# Self-Study: Reading a Designed Interface on Bacterial MlaF

Target, MlaF: MTVGENVALPLEEHTRLEPSTIRIMTRLKLEMVGLAGCEDLMPAQLSGGMKKRAGLARALAMDPDILLCDEPSAGLDPIVAVGIDHLIRKLQQAFRMTIVVVTHELESVWLIADRIALMHAGRFLFVGSQEEFKASPLPEVRQFLERQPDPNQPEGERYLASLVGER

Binder, starting design: MSRKKRRLAAARKRIVNLLIAFEFIIKNKKMTEEEIEKLADEMAEEVEKILKEVIEDLDDEEDLEELEELKEKMKKYFKKAIKKALEEQ

Here is the predicted structure of the unmutated complex.
């Protein structure tokens, strides 16, 4: 399934739009994420950064009020990651949607998050602004920021949910 | 809310989001004036198709006037967005 077909699929499954209308909407969503002209490429032909951008385009296909992004810039070199983080910020500003980013990458959080939630084992350990997060005396926050293991807790995956675009 | 009203509201939202996408693209990508006008023409055509689907279902002369008003607002919006994008170059 091509990149264009992947982005079009939600529209084909959930709307009655004509095929020509779906094609232009698909093209526009890909252009919005910087993948102009990539409709006919196969996913295997994409770089990691292009794959992340294509996923954003698919998530935007139905014009959501809330966009959920799971590690949208993880595993990419810093320049590519920053580009995706800036794209997320620009999309929020243009469409005024709520964007929730789940990530463990602090550099991305500093670039995009208006509010931060530190989560572990299905529980919120902290919720607040970036400034409150950096200044928090909570041991769980300190450990995460300093990236030191806590000998009294097993190492487990911890992640941040960040909210972009407060009302 | 009636079935007609829900379909018109959905069409309106879709059209508004297309216009926002257009503005986003031309602000964030270097495009020639010719490329921008071609994109605007393509989008205007698809907006008309969206509206025709709703109007066919409504079968009401009042809604045809609403269609023309929306088309004129759309043209004004495109012209304003194009002008702003060219000024920011």
């Amino acid at each position: 399934m091509t990149v264009g077909e992947n982005v079009a699929l939600p529209l084909e499954e959930h709307t009655r739009l004509e095929p020509s209308t779906i094609r232009i909407m698909t093209r526009l969503k890909l252009e919005m994420v910087g993948l102009a002209g990539c409709e006919d490429l196969m996913p295997a032909q994409l770089s990691g950064g292009m794959k992340k951008r294509a996923g954003l385009a698919r998530a935007l296909a139905m014009d959501p009020d809330i966009l959920l992004c799971d590690e949208p810039s993880a595993g990419l070199d810093p320049i590519v990651a920053v580009g995706i983080d800036h794209l997320i910020r620009k999309l929020q500003q243009a469409f005024r949607m709520t964007i929730v980013v789940v990530t463990h990458e602090l550099e991305s959080v500093w670039l995009i998050a208006d509010r931060i939630a530190l989560m572990h084992a299905g529980r919120f350990l902290f919720v607040g602004s970036q400034e409150e997060f950096k200044a928090s005396p909570l041991p769980e926050v300190r450990q995460f920021l300093e990236r030191q293991p806590d000998p009294n807790q097993p190492e487990g995956e911890r992640y941040l949910a960040s909210l972009v675009g407060e009302r | 809310m009636s079935r007609k009203k829900r379909r018109l509201a959905a069409a309106r939202k879709r059209i508004v989001n297309l216009l926002i996408a257009f503005e986003f693209i031309i602000k964030n990508k270097k495009m020639t004036e010719e490329e921008i006008e071609k994109l605007a023409d393509e989008m205007a055509e698809e907006v008309e198709k969206i509206l025709k689907e709703v109007i066919e279902d409504l079968d009401d002369e009042e809604d045809l006037e609403e269609l023309e008003e929306l088309k004129e607002k759309m043209k004004k919006y495109f012209k304003k967005a194009i002008k702003k994008a060219l000024e920011e170059q």

The target is MlaF, the putative ATP-binding protein of a bacterial phospholipid transport system. The binder is an 89-residue, three-helix minibinder. Every structure and outcome here is computed: a model predicts the complex and its interface is scored, with no laboratory assay behind any verdict.

The target site mixes greasy and charged surface. Its helices offer Leu28, Met32, Leu91, Ala94 and Phe95 alongside Arg27, Glu31 and Lys90, while its loops bring Arg16, Leu17, Glu18, Asp63 and Asp65. In the starting design, binder helix 1 lays Phe24 and Ile20 over the greasy part and pairs Lys13 with target Asp65. Helix 2 runs past target Ser20, Thr21 and Arg27. Helix 3 makes no steady contact with the target.

Each step below mutates the best design so far. Guess before reading the answer.

## Step 1: p.Glu46Val

On helix 2 of the starting design, p.Glu46Val replaces a charged side chain with a small greasy one. What happens?

Prediction: The mutation is predicted to stabilize the complex, and it is carried forward. Glu46 hydrogen-bonds to target Thr21, side chain and backbone, and touches Ile24. Val46 gives up those bonds but lies against Thr21, Ile24 and Met25. A likely reason is that a greasy side chain suits Ile24 and Met25 better than a charged one.

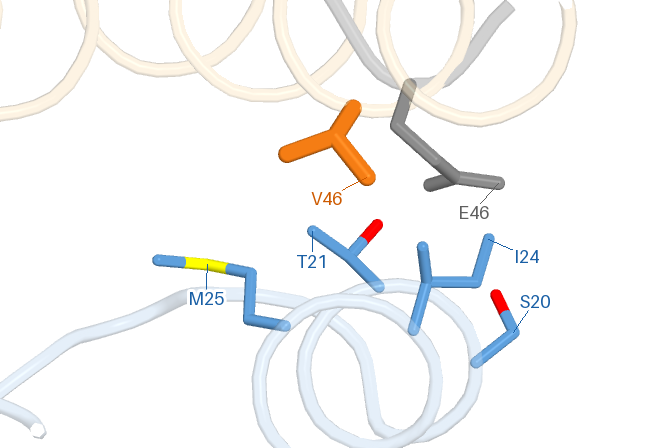
Close-up of p.Glu46Val, old side chain gray and new one orange, with target Ser20, Thr21, Ile24 and Met25 in blue. Throughout, dashed lines are the polar contacts of just the one model drawn; the discussion ignores those that don't recur across predictions.

## Step 2: p.Asp57Glu

Further along helix 2, p.Asp57Glu lengthens an acidic side chain. Does the extra length matter?

Prediction: It scores level with the best design so far and is not kept. Asp57 forms a salt bridge with target Arg16, and so does Glu57. The negative charge is unchanged, which probably accounts for the tie.

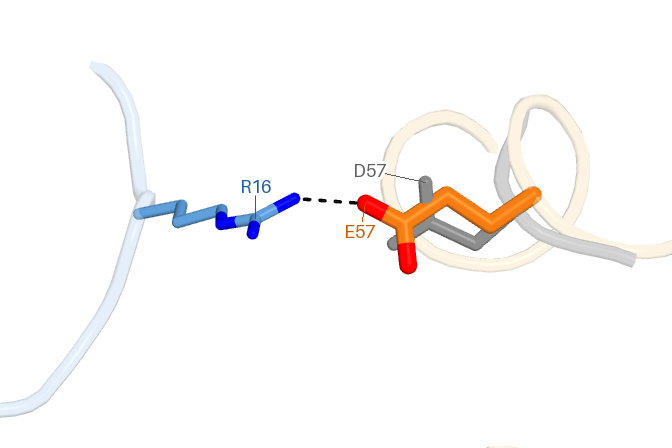
Close-up of p.Asp57Glu with target Arg16.

## Step 3: p.Leu39Lys

p.Leu39Lys puts a positive charge in place of a greasy side chain on helix 2. Better, worse or equal?

Prediction: This one scores above the best design so far and is kept. Leu39 has only a light contact with target Leu28, whereas Lys39 forms a salt bridge with target Glu31. Attraction between opposite charges may contribute to the gain.

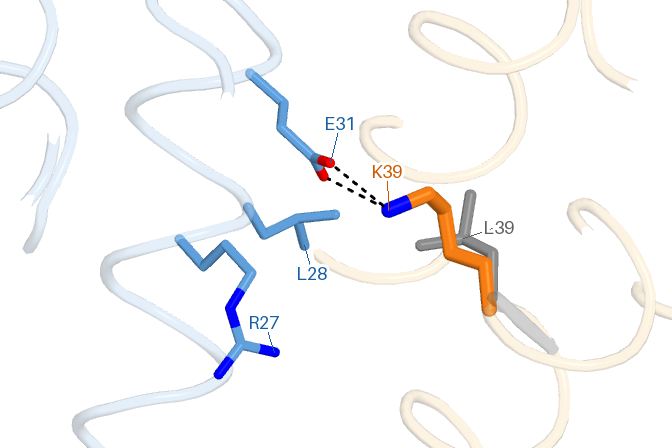
Close-up of p.Leu39Lys with target Arg27, Leu28 and Glu31.

## Step 4: p.Arg14Trp

On helix 1, p.Arg14Trp trades a long, positively charged side chain for a large aromatic one. What follows?

Prediction: The complex is predicted to be destabilized, so Arg14 stays. Arg14 lies against target Met25; Trp14 moves to Thr15 and Leu17. Nearby, binder Lys13 and Asn17 lose hydrogen bonds to Asp63, and Asn17 leaves Phe95. The bulk of tryptophan may disturb these neighbors.

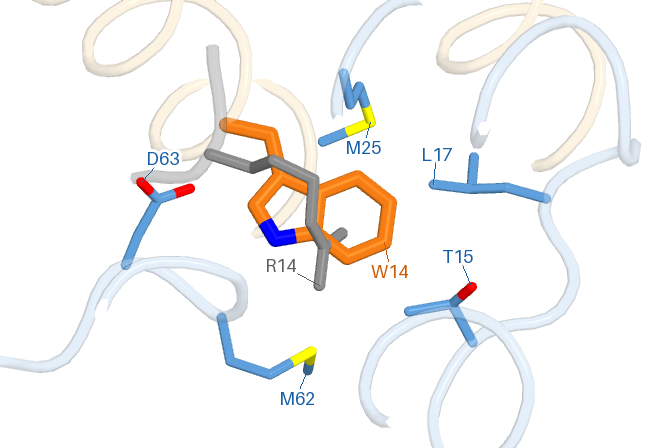
Close-up of p.Arg14Trp with target Thr15, Leu17, Met25, Met62 and Asp63.

## Step 5: p.Glu53Gln

p.Glu53Gln removes a negative charge from helix 2 while keeping nearly the same shape. Is the charge needed?

Prediction: Apparently not, since the mutant scores about the same; it is not carried forward. Both side chains hydrogen-bond to the backbone of target Arg16, though Gln53 no longer rests on that residue. Binder Arg14 picks up Leu17 and Lys49 picks up a hydrogen bond to Ser20. The retained hydrogen bond may explain the small effect.

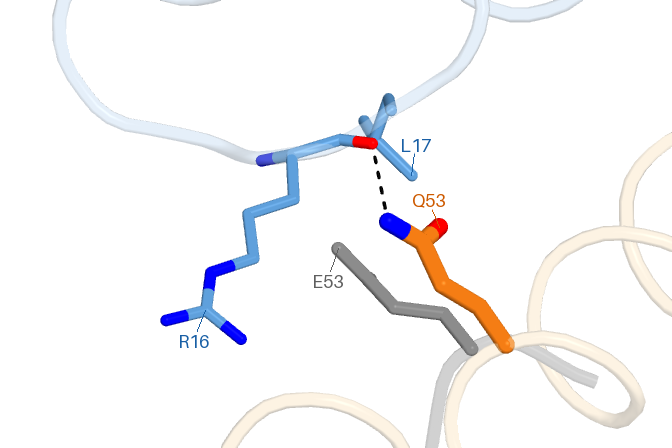
Close-up of p.Glu53Gln with target Arg16 and Leu17.

## Step 6: p.Lys49Ala

p.Lys49Ala cuts a long charged side chain on helix 2 down to a methyl group. How much is lost?

Prediction: Nothing noticeable: the score is level, and Lys49 remains in the best design so far. The salt bridge from Lys49 to target Glu18 disappears, while Ala49 touches Thr21 and binder Leu18 gains contact with target Leu28. These small gains may offset the lost charge pair.

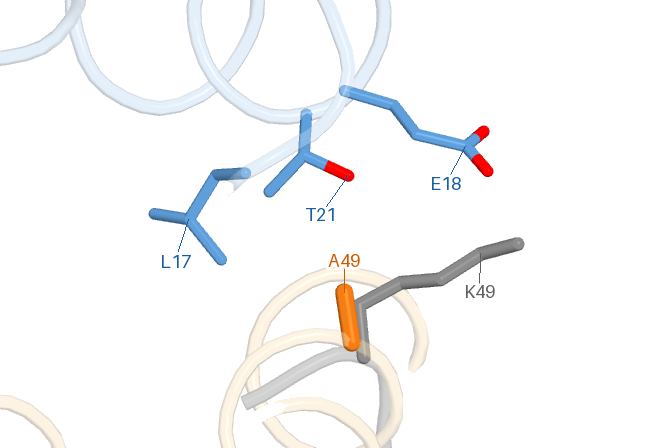
Close-up of p.Lys49Ala with target Leu17, Glu18 and Thr21.

## Step 7: p.Ile20Phe

In helix 1, p.Ile20Phe swaps one greasy side chain for a larger, aromatic one. Does size help?

Prediction: The two designs score about the same, and Ile20 is retained. Ile20 touches target Ala94 and Phe95; Phe20 keeps only Phe95. Binder Ala21 also reaches Phe95, and Lys29 forms a salt bridge with Glu31. Gains and losses may simply balance.

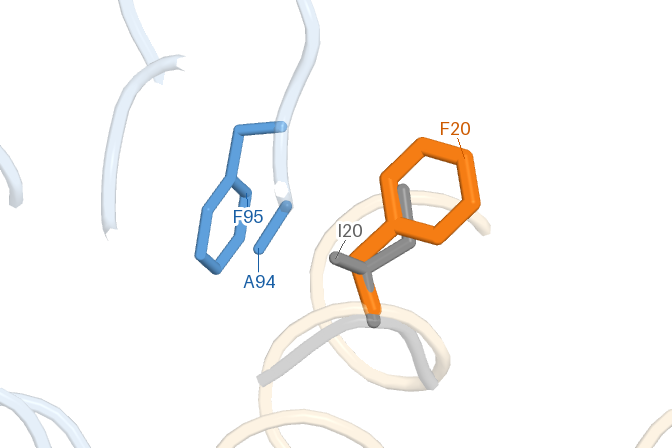
Close-up of p.Ile20Phe with target Ala94 and Phe95.

## Step 8: p.Ile20Pro

The same position now receives proline, a residue that usually strains a helix. What does p.Ile20Pro do?

Prediction: It scores above the best design so far and is carried forward. Pro20 keeps Phe95 but loses Ala94. Binder Ala21 shifts from Met32 to Phe95, Arg14 leaves Met25, and Lys49 exchanges its Glu18 salt bridge for a hydrogen bond to Ser20 and contact with Thr21. These mixed changes do not explain the improvement.

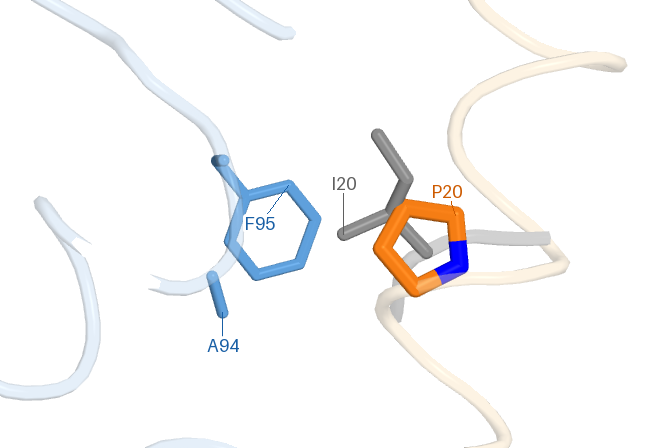
Close-up of p.Ile20Pro with target Ala94 and Phe95.

## Step 9: p.Arg14Trp, again

With Pro20 in place, p.Arg14Trp is tried once more. Does the new background change the answer?

Prediction: No, the mutation still scores below, and Arg14 stays. Here Arg14 only grazes target Leu11, Thr15, Leu17, Met62 and Asp63. Trp14 sits more firmly on Thr15, Leu17, Met25 and Asp63, and binder Lys49 gains Ile24, but Asn17 again leaves Phe95. Disturbance by a bulky side chain remains a possible reason; more contact at position 14 clearly isn't enough.

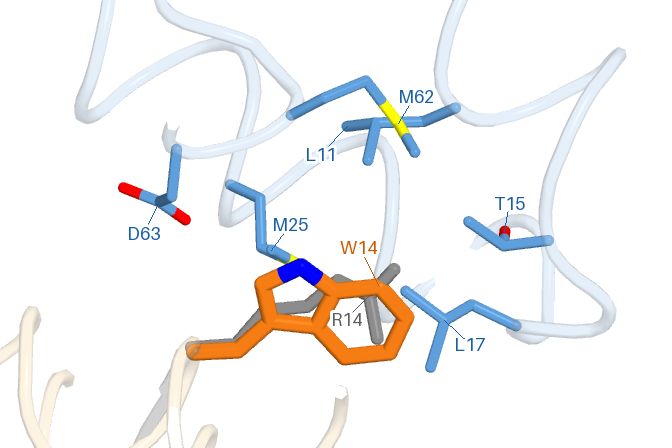
Close-up of p.Arg14Trp with target Leu11, Thr15, Leu17, Met25, Met62 and Asp63.

## Step 10: p.Lys73Glu

p.Lys73Glu reverses a charge on helix 3. Can a residue away from the interface matter?

Prediction: The mutation is predicted to destabilize the complex and is dropped. Neither Lys73 nor Glu73 has a lasting contact with the target, and the one change at the interface is a gain, binder Arg14 against Met25. The contacts therefore leave the drop unexplained.

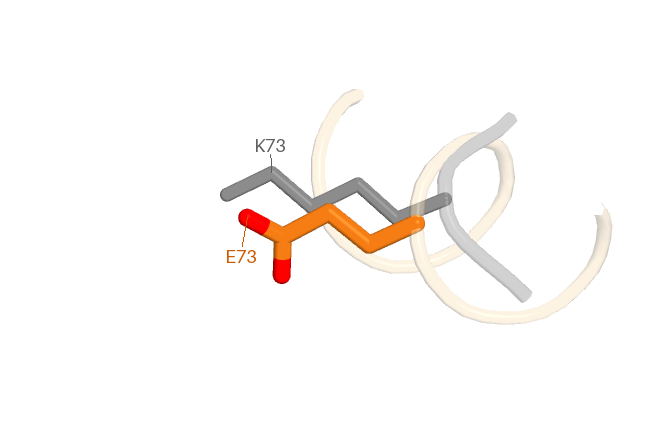
Close-up of p.Lys73Glu, with no target residue near enough to be drawn.

## Step 11: p.Lys39Leu

p.Lys39Leu undoes the mutation from step 3. Does the score go back down?

Prediction: It stays about level, and Lys39 is retained. The salt bridge with target Glu31 gives way to a slight touch on Leu28. Meanwhile, binder Val46 gains Thr21, Arg14 gains Met25, and Lys49 swaps its Ser20 hydrogen bond for a salt bridge with Glu18. Glu53 loses its hydrogen bond to the Glu18 backbone but also moves away from that residue's like charge. Such compensation may hide the value of Lys39.

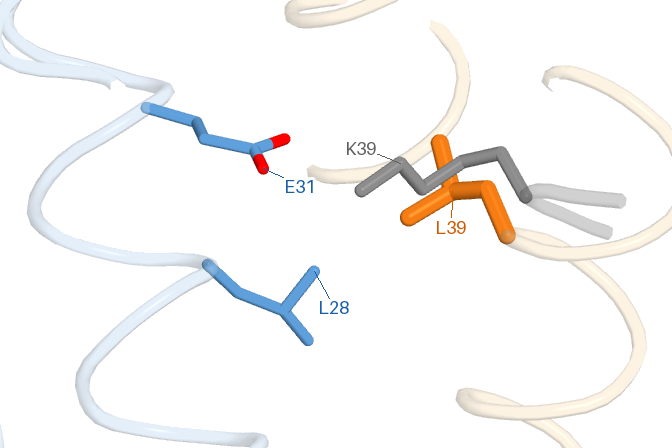
Close-up of p.Lys39Leu with target Leu28 and Glu31.

## Step 12: p.Arg14Trp + p.Glu53Gln + p.Asp57Glu

Three mutations seen singly are now combined. Do their effects simply add?

Prediction: The combination scores far below the best design so far and is rejected. Trp14 settles on Thr15, Leu17, Met25 and Asp63, while Asn17 loses both its hydrogen bond to Asp63 and its contact with Phe95. Gln53 bonds to the Arg16 backbone, replacing Glu53's hydrogen bonds to Thr21 and the Glu18 backbone. Position 57 has no lasting contact either way. Trp14 is a plausible contributor, given its earlier results, but the trio cannot be untangled.

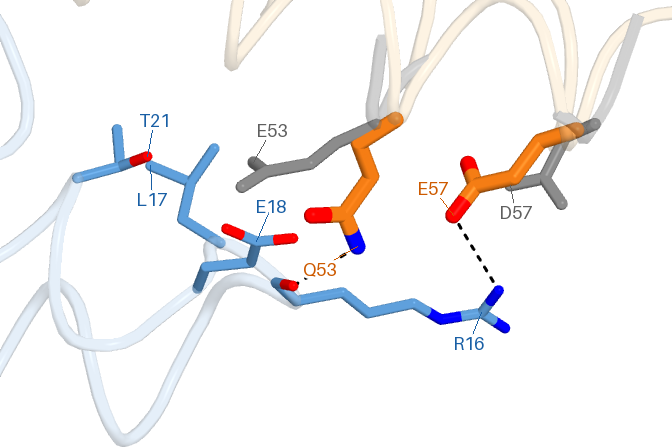
Close-up of p.Glu53Gln and p.Asp57Glu with target Arg16, Leu17, Glu18 and Thr21.

## Step 13: p.Arg14Lys

p.Arg14Lys keeps the positive charge. Is charge all that position 14 needs?

Prediction: Evidently not: the mutant scores far below, and Arg14 stays. Lys14 actually lies against target Met25, Met62 and Asp63, where Arg14 has only light contacts. Elsewhere, Lys39 loses its salt bridge with Glu31, Met43 leaves Leu28, and Lys49 loses its hydrogen bond to Ser20. Those losses may contribute, but the size of the drop isn't explained by the contacts at position 14.

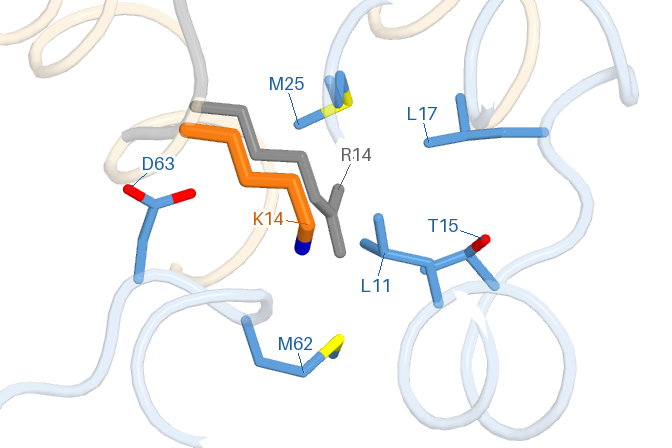
Close-up of p.Arg14Lys with target Leu11, Thr15, Leu17, Met25, Met62 and Asp63.

## Step 14: p.Lys13Gln + p.Lys49Asn

This pair removes two positive charges, one on each contacting helix. Can neutral polar side chains stand in?

Prediction: Together they score below, and neither is kept. Gln13 replaces a salt bridge to target Asp65 with a hydrogen bond. Asn49 still touches Thr21 but bonds to it rather than to Ser20. Losing the charge pair at Asp65 may weaken the predicted complex, though the two mutations are not separated.

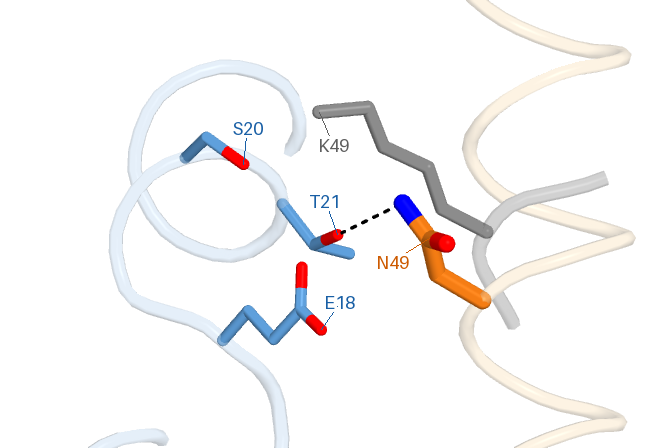
Close-up of p.Lys49Asn with target Glu18, Ser20 and Thr21.

## Step 15: p.Ala21Leu + p.Val46Leu

Two greasy side chains, one on helix 1 and one on helix 2, become larger. Is there room?

Prediction: The pair is predicted to stabilize the complex, and both mutations are carried forward. Leu21 keeps target Leu28 and Phe95 and adds Met32; Leu46 keeps Ile24 and adds Thr21 and Met25. Binder Ile25 loses Met32. Larger greasy side chains probably cover more of this greasy surface, but the credit is shared.

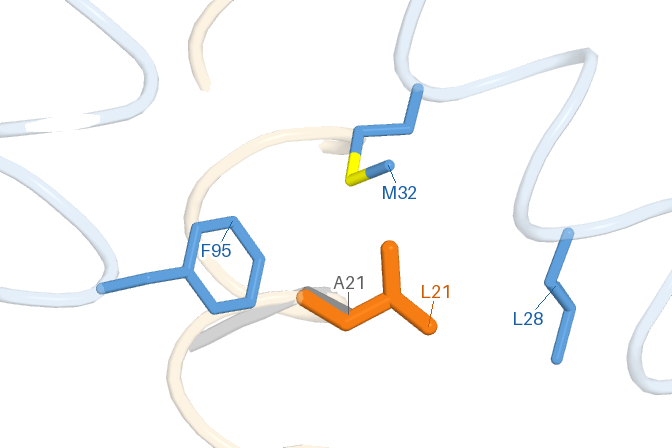
Close-up of p.Ala21Leu with target Leu28, Met32 and Phe95.

## Step 16: p.Glu53Gln, again

p.Glu53Gln returns in the updated design. Is it still neutral?

Prediction: Yes, it scores about the same and is not kept. Glu53 hydrogen-bonds to Thr21 and the Glu18 backbone, close to Glu18's like charge. Gln53 bonds to the backbones of Arg16 and Glu18. However, Asn17 loses its hydrogen bond to Asp63, and Asp57 its salt bridge with Arg16. Relief from like charges may be offset by those losses.

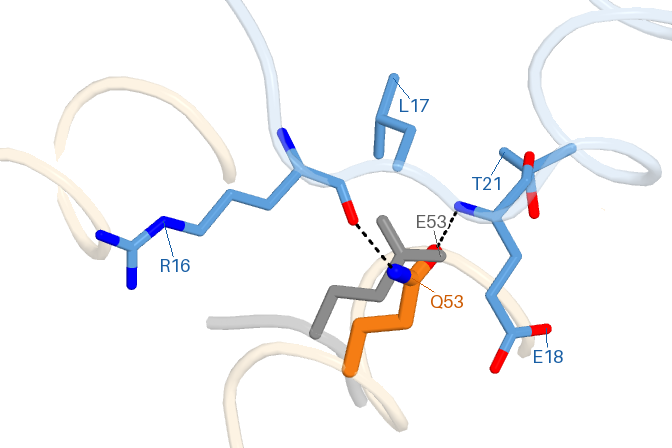
Close-up of p.Glu53Gln with target Arg16, Leu17, Glu18 and Thr21.

## Step 17: p.Ile25Leu + p.Glu53Asn + p.Ile82Lys

One mutation falls on each helix: a greasy swap, a lost charge and a gained charge. What is their joint effect?

Prediction: The trio scores above the best design so far, and all three are carried forward. Leu25 touches target Glu31, just as Ile25 does. Asn53 keeps Leu17 and bonds to the Arg16 backbone, leaving Thr21 and the like charge of Glu18. Position 82 has no lasting contact before or after, and binder Phe24 loses Leu87. The contacts do not show which mutation helps.

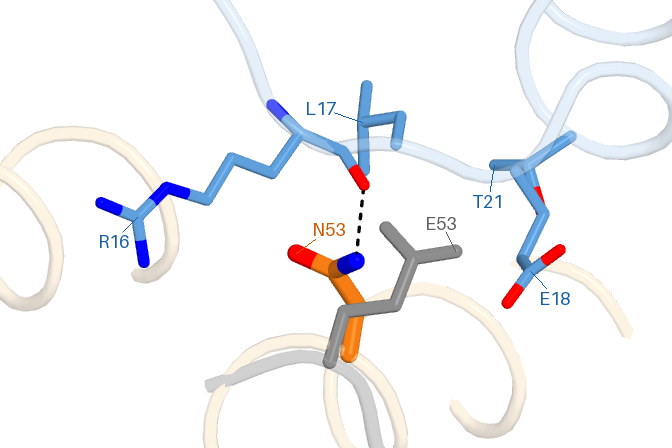
Close-up of p.Glu53Asn with target Arg16, Leu17, Glu18 and Thr21.

## The overall best design

The design from step 17 is the overall best, and it is predicted to score far above the start. It carries p.Ile20Pro, p.Ala21Leu, p.Ile25Leu, p.Leu39Lys, p.Glu46Leu, p.Glu53Asn and p.Ile82Lys.

Binder, final design: MSRKKRRLAAARKRIVNLLPLFEFLIKNKKMTEEEIEKKADEMAELVEKILKNVIEDLDDEEDLEELEELKEKMKKYFKKAKKKALEEQ

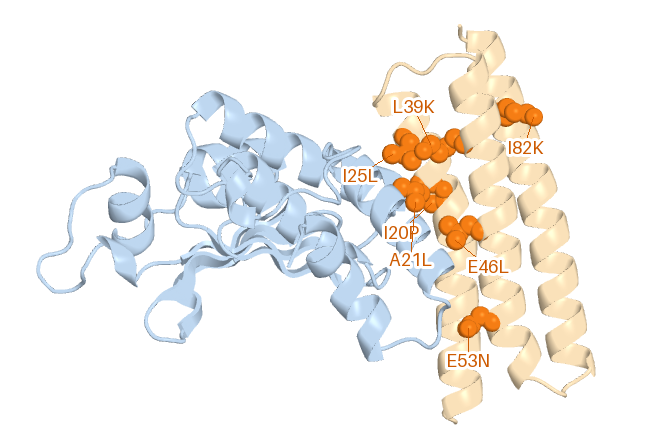
The whole final complex, target pale blue and binder pale orange, with side chains that differ from the start as orange spheres.

## What this target wants from a binder

The predictions favor a greasy core flanked by charge pairs. Position 46 should be greasy: valine beats glutamate against Ile24 and Met25, and leucine scores higher still, though only alongside Leu21. Leu21 itself meets Leu28, Met32 and Phe95. Phe24 covers Met32, Lys90, Leu91 and Ala94, but was never varied.

At the edges, Lys13 pairs with Asp65, and its loss was tested only together with a change at Lys49. Lys39 can pair with Glu31; it helps in one background and is neutral in another. An acid at position 57 can meet Arg16, with aspartate and glutamate equivalent when compared alone. Positions 49 and 53 are tolerant: alanine at 49 and glutamine at 53 change little, and the benefit of Asn53 is not isolated.

Above all, the predictions favor keeping Arg14, since tryptophan and lysine both score below it, for reasons the contacts don't settle. They also disfavor glutamate at position 73, even without target contact. Proline at position 20 scores well here, but that unexplained result is a poor general rule for helices.